Interviewer: The target is a dinitrogenase iron-molybdenum cofactor biosynthesis domain-containing protein, with this sequence: MSYKVAIASNDGVNVNEHFGRAEKFLIYEIHEDETYELLETRKANASCVGDGNNGNQRNKVIKLIFDVQVVLVANVGPGAIDDLINNDIKPYATSFTIENALNELIKIDNG

The starting antibody Fv is: VH: QVQLVQSGAEVKKPGASVKVSCKAFGYEFTEYEMHWVRQAPGQGLEWVGWINPNNGNTNYAQKFQGRVTMTRDTSISTAYMELSRLRSDDTAVYYCARPGIILSAFPIWGQGTMVTVSS VL: DIQMTQSPSSVSASVGDRVTIACRASESVSFYLNWYQQRPGKAPQLLIYAANRLESGVPSRFSGSGSGTDFTLTINSLQPEDFATYYCQQHLIFPLTFGGGTKLEIK

Computed backbone of the complex, before any changes:
């Protein structure tokens, strides 16, 4: 079964943006054969960008990525984790490359 | 094989500093966090902090803030933990441990370095 | 900080017994919970990650369950090599914290 991953990144190489302050999310599809591909980039507009520490901002970001199963970010707080889990989105934090993070995610999901 | 090899045991007097090294083998040193965990004799595990070897950023447990410094030398794939103003209750085995990229579960541990602080 | 409380602190059991060890978090850690085994004089070894996933090379008699605040490590049919100390660890937020440990002793 394929699934979608949102990645908070401003350079397309590293996971380097905070969940609530990311200006864009890269949307990857993970395939059953353990390959992946970048599908699109979703940009937060002015109404989505704001103080990453309040619930209204978190809800806007969650709506932007409502269809993903996983989100990779550089940082995420306990409140955002609760909100994401309640919306069936699993958050993971890392500051390393997208490629390595996705490869480990695939290993976790298939193990 | 992925392996972490630590420097040897140290005996120090109160007030001194100690610097423990952890050399990484078998993986790209800059692509994983390096964590430090200590265990006093007969006690449980206590997280000290971590370093991102790629950029040098660190995060220390509050208890050690101001006394611990974590550094690395990427040219020799080695992480360091320095603890200053040592007290007798800093006597412990100090481990380096490497997590996964997205989970802070530690599949890889160094062998540990015993640091004894005594007069 | 999230406190991790293990119970019991020690347990005596015989080879072949089934043992359960509990770990409770002071606030929800979702599935961000790991289990370690530590034999005397050795570094800890990862057994379970993400609450219920078995690390590679770990015998299937080990299993983890739970989510949120209450977690259990189960060892079915104890073997002589299983007599060790077991630690849970949360990794939801820094500082990373470990339970106080559960020492499993031969009866």

Designer: Nothing here is measured in an assay; all structures and effects on binding are a model's predictions.

Interviewer: The first round is H:I102→R, numbering each chain sequentially, with H: for heavy, L: for light and no prefix for the target. What happens?

Designer: This CDR-H3 isoleucine nestles among Y92, T94, A101, E104, L105 and I108, and its backbone hydrogen-bonds to E104. The variant is predicted to bind far worse and is dropped. No reliable bound arrangement emerges, probably because a long, charged side chain suits this largely nonpolar pocket poorly.

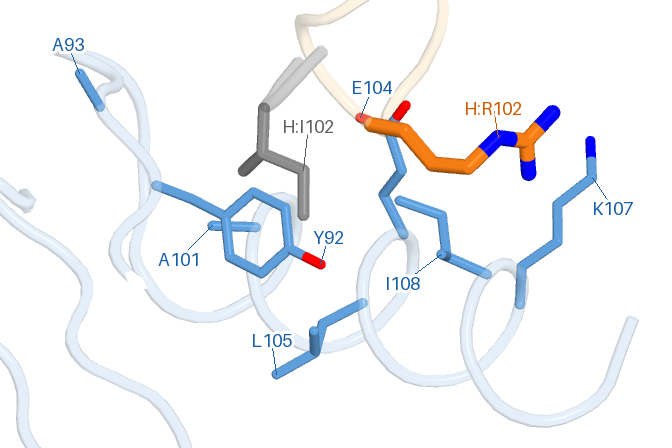
H:I102→R is overlaid on the earlier pose near Y92, L105 and I108, with the old side chain gray, the new one orange and target residues blue. Only one of the repeated predictions is pictured each time, with dashes for its possible hydrogen bonds; some don't hold up in repeat predictions, and the text doesn't count them.

Interviewer: What about H:E31→N + H:N52→E?

Designer: H:E31 in CDR-H1 hydrogen-bonds to N100, while H:N52 in CDR-H2 hydrogen-bonds to S95 and rests against F96. The pair badly underperforms in silico. The model cannot place the antibody with confidence, and either edit could be responsible.

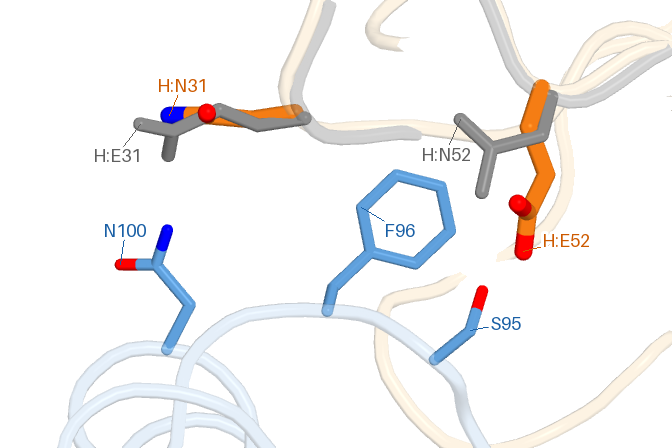
H:E31→N + H:N52→E is overlaid on the earlier pose beside S95, F96 and N100.

Interviewer: And H:I102→T + L:L92→G?

Designer: H:I102 fills that pocket, and L:L92 in CDR-L3 touches I81. Together the edits are predicted to weaken binding greatly, leaving no dependable pose. Both remove nonpolar surface, a plausible cause, though their effects cannot be separated.

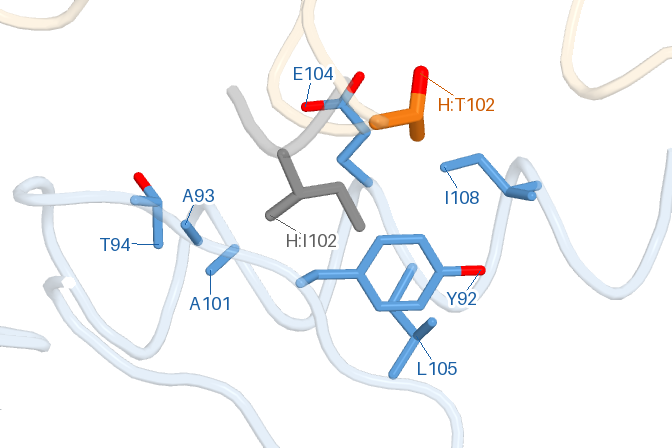
H:I102→T is overlaid on the earlier pose among Y92, T94, L105 and I108.

Interviewer: How does H:E33→I fare?

Designer: This CDR-H1 glutamate lies against F96. Replacing it is predicted to be very harmful, and the complex becomes uncertain. Isoleucine might seem a natural partner for an aromatic ring, but the position may need an acidic group or dislike branching near the backbone.

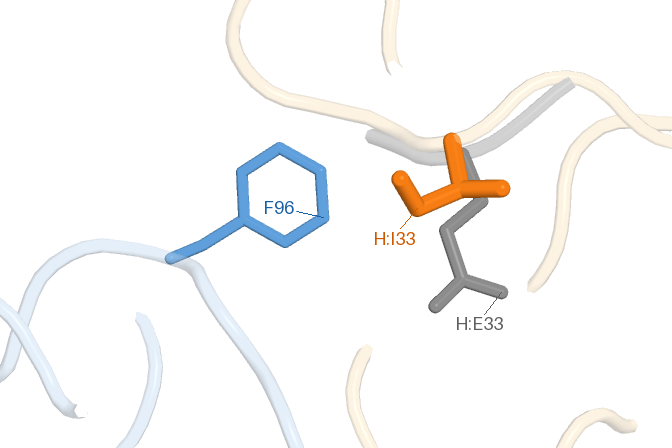
H:E33→I is overlaid on the earlier pose next to F96.

Interviewer: What comes of H:P53→V + L:Y32→N?

Designer: H:P53 in CDR-H2 only grazes F96, and L:Y32 in CDR-L1 hydrogen-bonds to the backbone of P91. This variant is predicted to bind much worse, with no trustworthy placement. Losing proline could reshape its loop, or asparagine could be too short to reach P91.

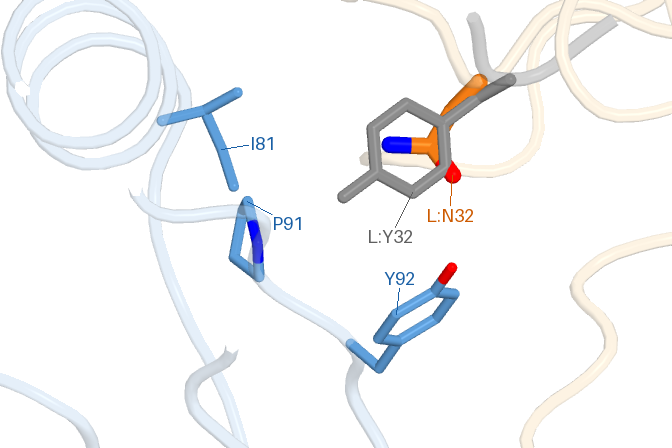
L:Y32→N is shown with I81, P91 and Y92.

Interviewer: And H:T30→R + H:N52→D?

Designer: H:T30 in CDR-H1 just brushes F96, while H:N52 engages both S95 and F96. The combination is predicted to weaken binding sharply, so the start remains the working design. No clear pose forms. Both variants replacing H:N52 suffer, suggesting that its amide matters, but neither changes it alone.

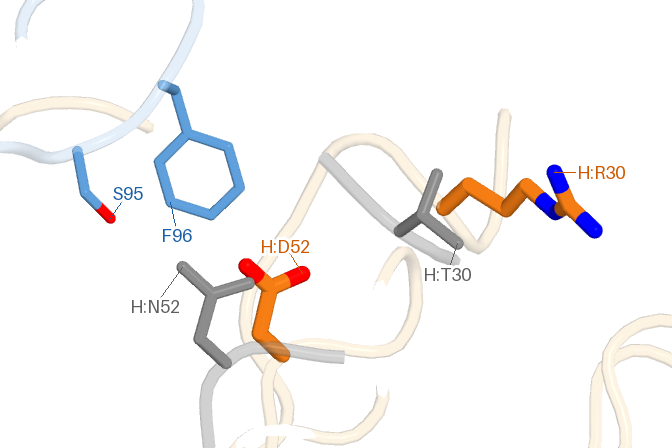
H:T30→R + H:N52→D is shown beside S95 and F96.

Interviewer: What does L:S30→Y do?

Designer: This CDR-L1 serine hardly reaches I85. Tyrosine is predicted to strengthen binding and enters the working design. It lies across the helical residues I81, D82 and I85 and hydrogen-bonds to D82. That added coverage apparently outweighs two losses: the hydrogen bond from L:R53 to the G111 backbone, and the contact between L:I93 and P78.

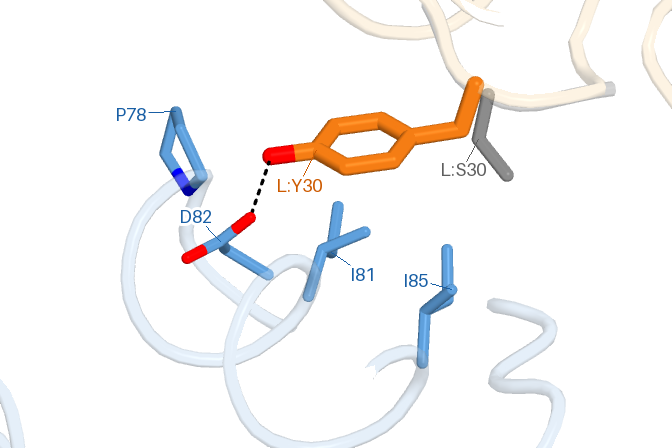
L:S30→Y is shown with P78, I81, D82 and I85.

Interviewer: How about H:S104→R?

Designer: This CDR-H3 serine has no lasting contact with the target. The variant outperforms the working design in silico and replaces it. Arginine finds no steady partner either, although neighboring H:L103 gains a backbone hydrogen bond to E104. The effect may be indirect, through loop shape or charge; the contacts do not settle it.

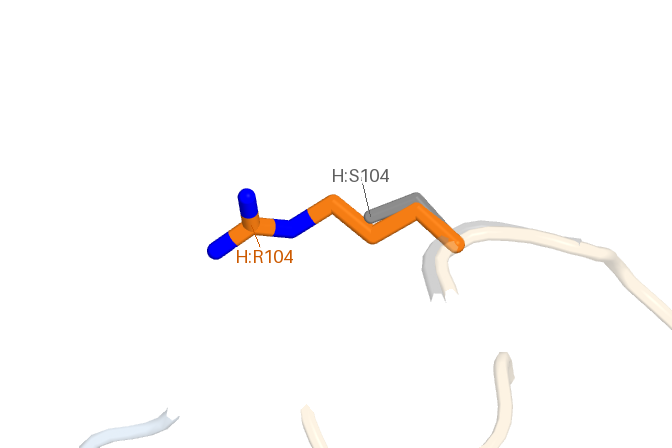
H:S104→R is shown with no target residue close enough to draw.

Interviewer: What happens with H:I102→W + L:F31→T?

Designer: H:I102 occupies the nonpolar pocket, and L:F31 in CDR-L1 leans on K90 and Y92. The pair is predicted to be very harmful and is discarded. The bound arrangement is unresolved. Tryptophan may overfill the pocket, threonine may cover too little of Y92, or both.

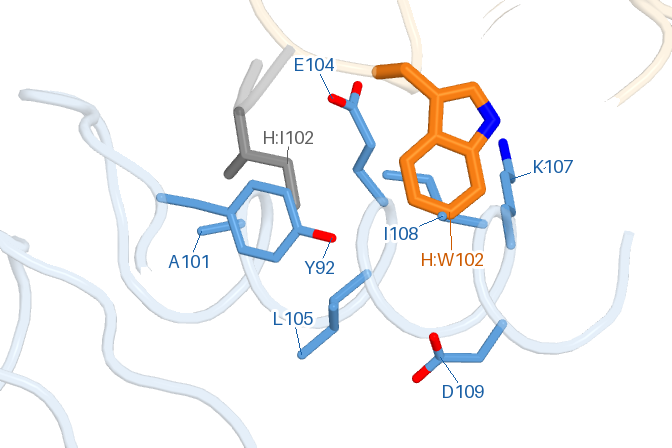
H:I102→W is overlaid on the earlier pose near Y92, E104, L105 and I108.

Interviewer: And H:E33→D + H:G100→L?

Designer: H:E33 contacts F96, while H:G100 in CDR-H3 scarcely meets E104. The variant is predicted to bind better, so both edits carry forward. Aspartate keeps the charge and the F96 contact, and leucine presses against E104. Nearby, H:I101 gains contact with F96, while H:L103 loses its backbone bond to E104. Leucine's extra surface could explain the gain, but this round isolates neither edit.

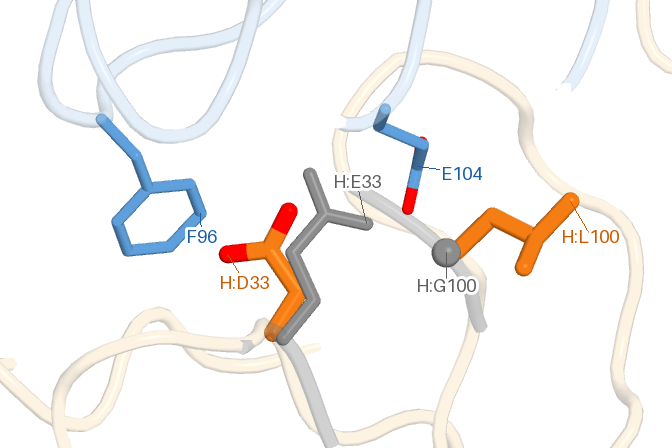
H:E33→D + H:G100→L is shown with F96 and E104.

Interviewer: What about L:I93→R?

Designer: In the current working design, this CDR-L3 isoleucine again touches P78. The edit is predicted to be harmless but offers no gain, so it is not kept. Arginine holds no persistent contact, which suggests that touching P78 contributes little.

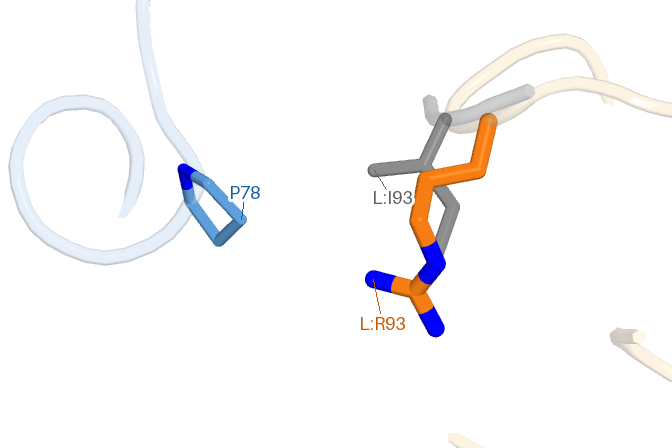
L:I93→R is shown near P78.

Interviewer: How does L:Y49→A turn out?

Designer: This framework tyrosine sits against I108. Alanine is predicted to weaken binding, so tyrosine stays. The small methyl group no longer reaches the target, implying that packing from outside the CDRs contributes here.

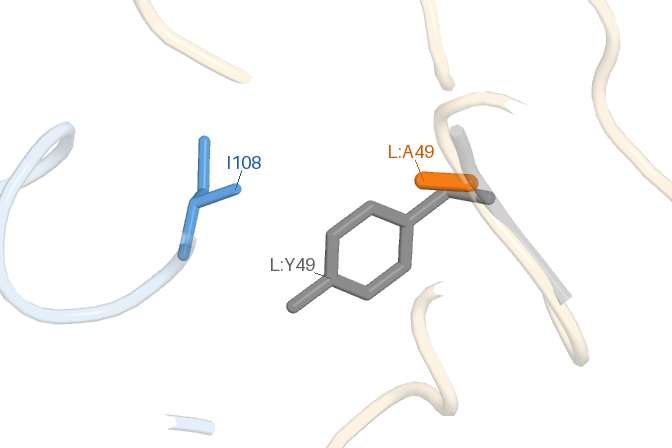
L:Y49→A is shown near I108.

Interviewer: And H:E31→D?

Designer: At this stage H:E31 only skims F96 and N100. Predicted binding is about unchanged, and the working design keeps glutamate. Aspartate makes the same glancing contacts, so the length of this peripheral acid seems unimportant.

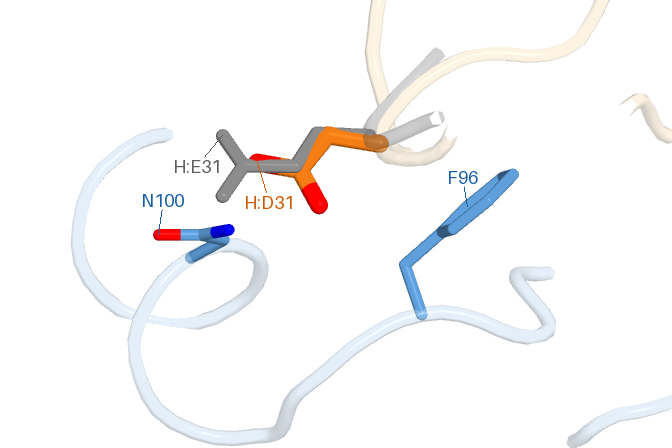
H:E31→D is shown beside F96 and N100.

Interviewer: What follows from H:I101→W + H:L103→Y?

Designer: Both sit in CDR-H3. H:I101 makes backbone hydrogen bonds to T94 and E104 and contacts F96, N100, A101 and E104; H:L103 lies against Y92 and I108. The variant underperforms by a wide margin in silico and is set aside. Most contacts survive, and tyrosine even adds a hydrogen bond to Y92, but tryptophan misses A101 and H:I102 loses I108. The larger rings may keep the loop from seating closely, though neither can be blamed alone.

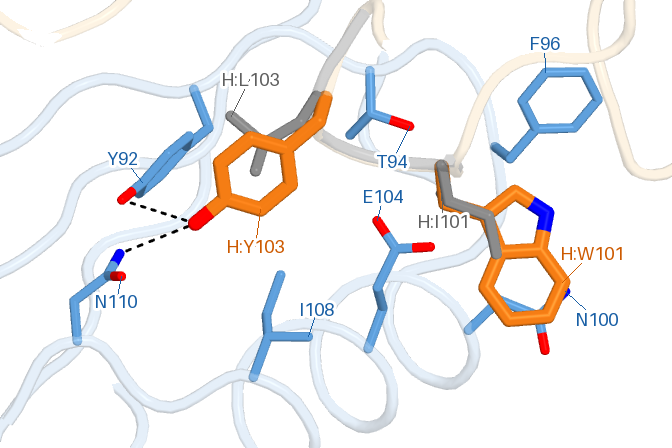
H:I101→W + H:L103→Y is shown with Y92, T94, F96, N100, E104 and I108.

Interviewer: What about L:Y32→W?

Designer: The tyrosine hydrogen-bonds to the P91 backbone. Tryptophan is predicted to bind about equally well and is not adopted. It rests against P91 instead, so ring packing may compensate for the lost bond.

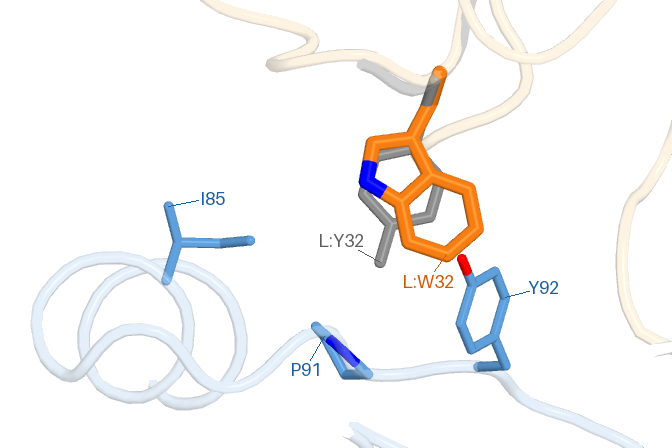
L:Y32→W is shown with I85, P91 and Y92.

Interviewer: And H:D33→R?

Designer: The aspartate lies beside F96. Arginine is predicted to be severely harmful and is rejected. The model finds no convincing pose. Since isoleucine also fares poorly here, a need for an acidic side chain is plausible, although contact with F96 does not explain that preference.

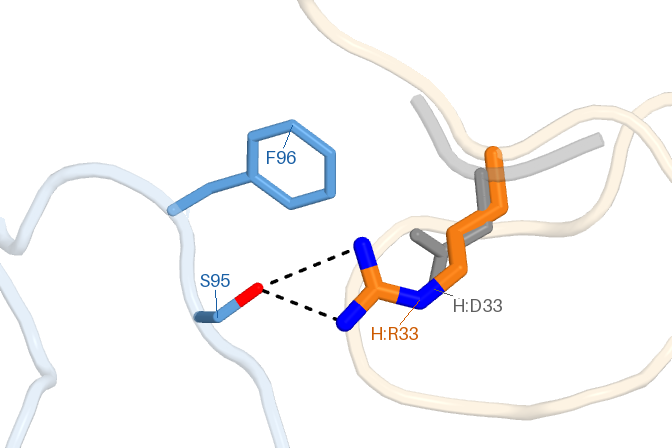
H:D33→R is shown near S95 and F96.

Interviewer: How does H:D33→E + L:R53→K do?

Designer: H:D33 touches F96, while L:R53 in CDR-L2 contacts I108 and D109 and hydrogen-bonds to their backbones. The pair is predicted to be helpful and joins the working design. The restored glutamate still meets F96, and lysine keeps both interactions with I108 while letting go of D109. These contacts offer no clear reason for the gain, and neither edit earns the credit alone.

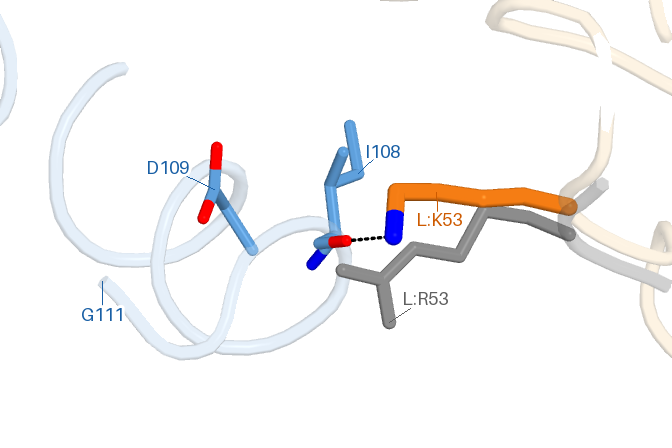
L:R53→K is shown with I108, D109 and G111.

Interviewer: Which design ranks highest overall?

Designer: The one carrying H:G100→L + H:S104→R + L:S30→Y + L:R53→K. It is predicted to bind far better than the start, with a confidently modelled interface. Its sequence is: VH: QVQLVQSGAEVKKPGASVKVSCKAFGYEFTEYEMHWVRQAPGQGLEWVGWINPNNGNTNYAQKFQGRVTMTRDTSISTAYMELSRLRSDDTAVYYCARPLIILRAFPIWGQGTMVTVSS VL: DIQMTQSPSSVSASVGDRVTIACRASESVYFYLNWYQQRPGKAPQLLIYAANKLESGVPSRFSGSGSGTDFTLTINSLQPEDFATYYCQQHLIFPLTFGGGTKLEIK

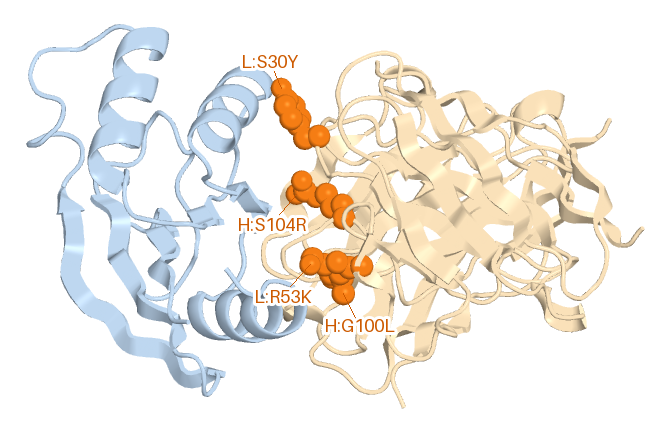
The whole final complex is shown with the target pale blue, the binder pale orange and side chains that differ from the start as orange spheres.

Interviewer: What does this target want from a binder?

Designer: The predictions favor an aliphatic CDR-H3 tip at the center. H:I101, H:I102 and H:L103 cover the surface between the strand bearing Y92 and T94 and the helix spanning N100 to I108, secured by backbone hydrogen bonds to T94 and E104. H:L100 adds contact with E104, and arginine is preferred to serine at H:104 despite having no steady partner.

Around that center, they favor an acid at H:33 beside F96 and, less certainly, asparagine at H:52 for S95. The light chain supplies aromatic rings: L:Y30 on the helix carrying I81, D82 and I85, L:F31 against K90 and Y92, tyrosine or tryptophan at L:32 by P91, and L:Y49 on I108. L:L92 also meets I81, and L:K53 bonds to the I108 backbone. At the edges, H:31 tolerates aspartate and L:93 tolerates arginine.

The predictions argue against arginine at H:102, isoleucine or arginine at H:33, and trimming L:Y49 to alanine. On the weaker evidence of paired edits, they also discourage shrinking or enlarging H:I102, flanking it with bulky rings, or putting an acid at H:52.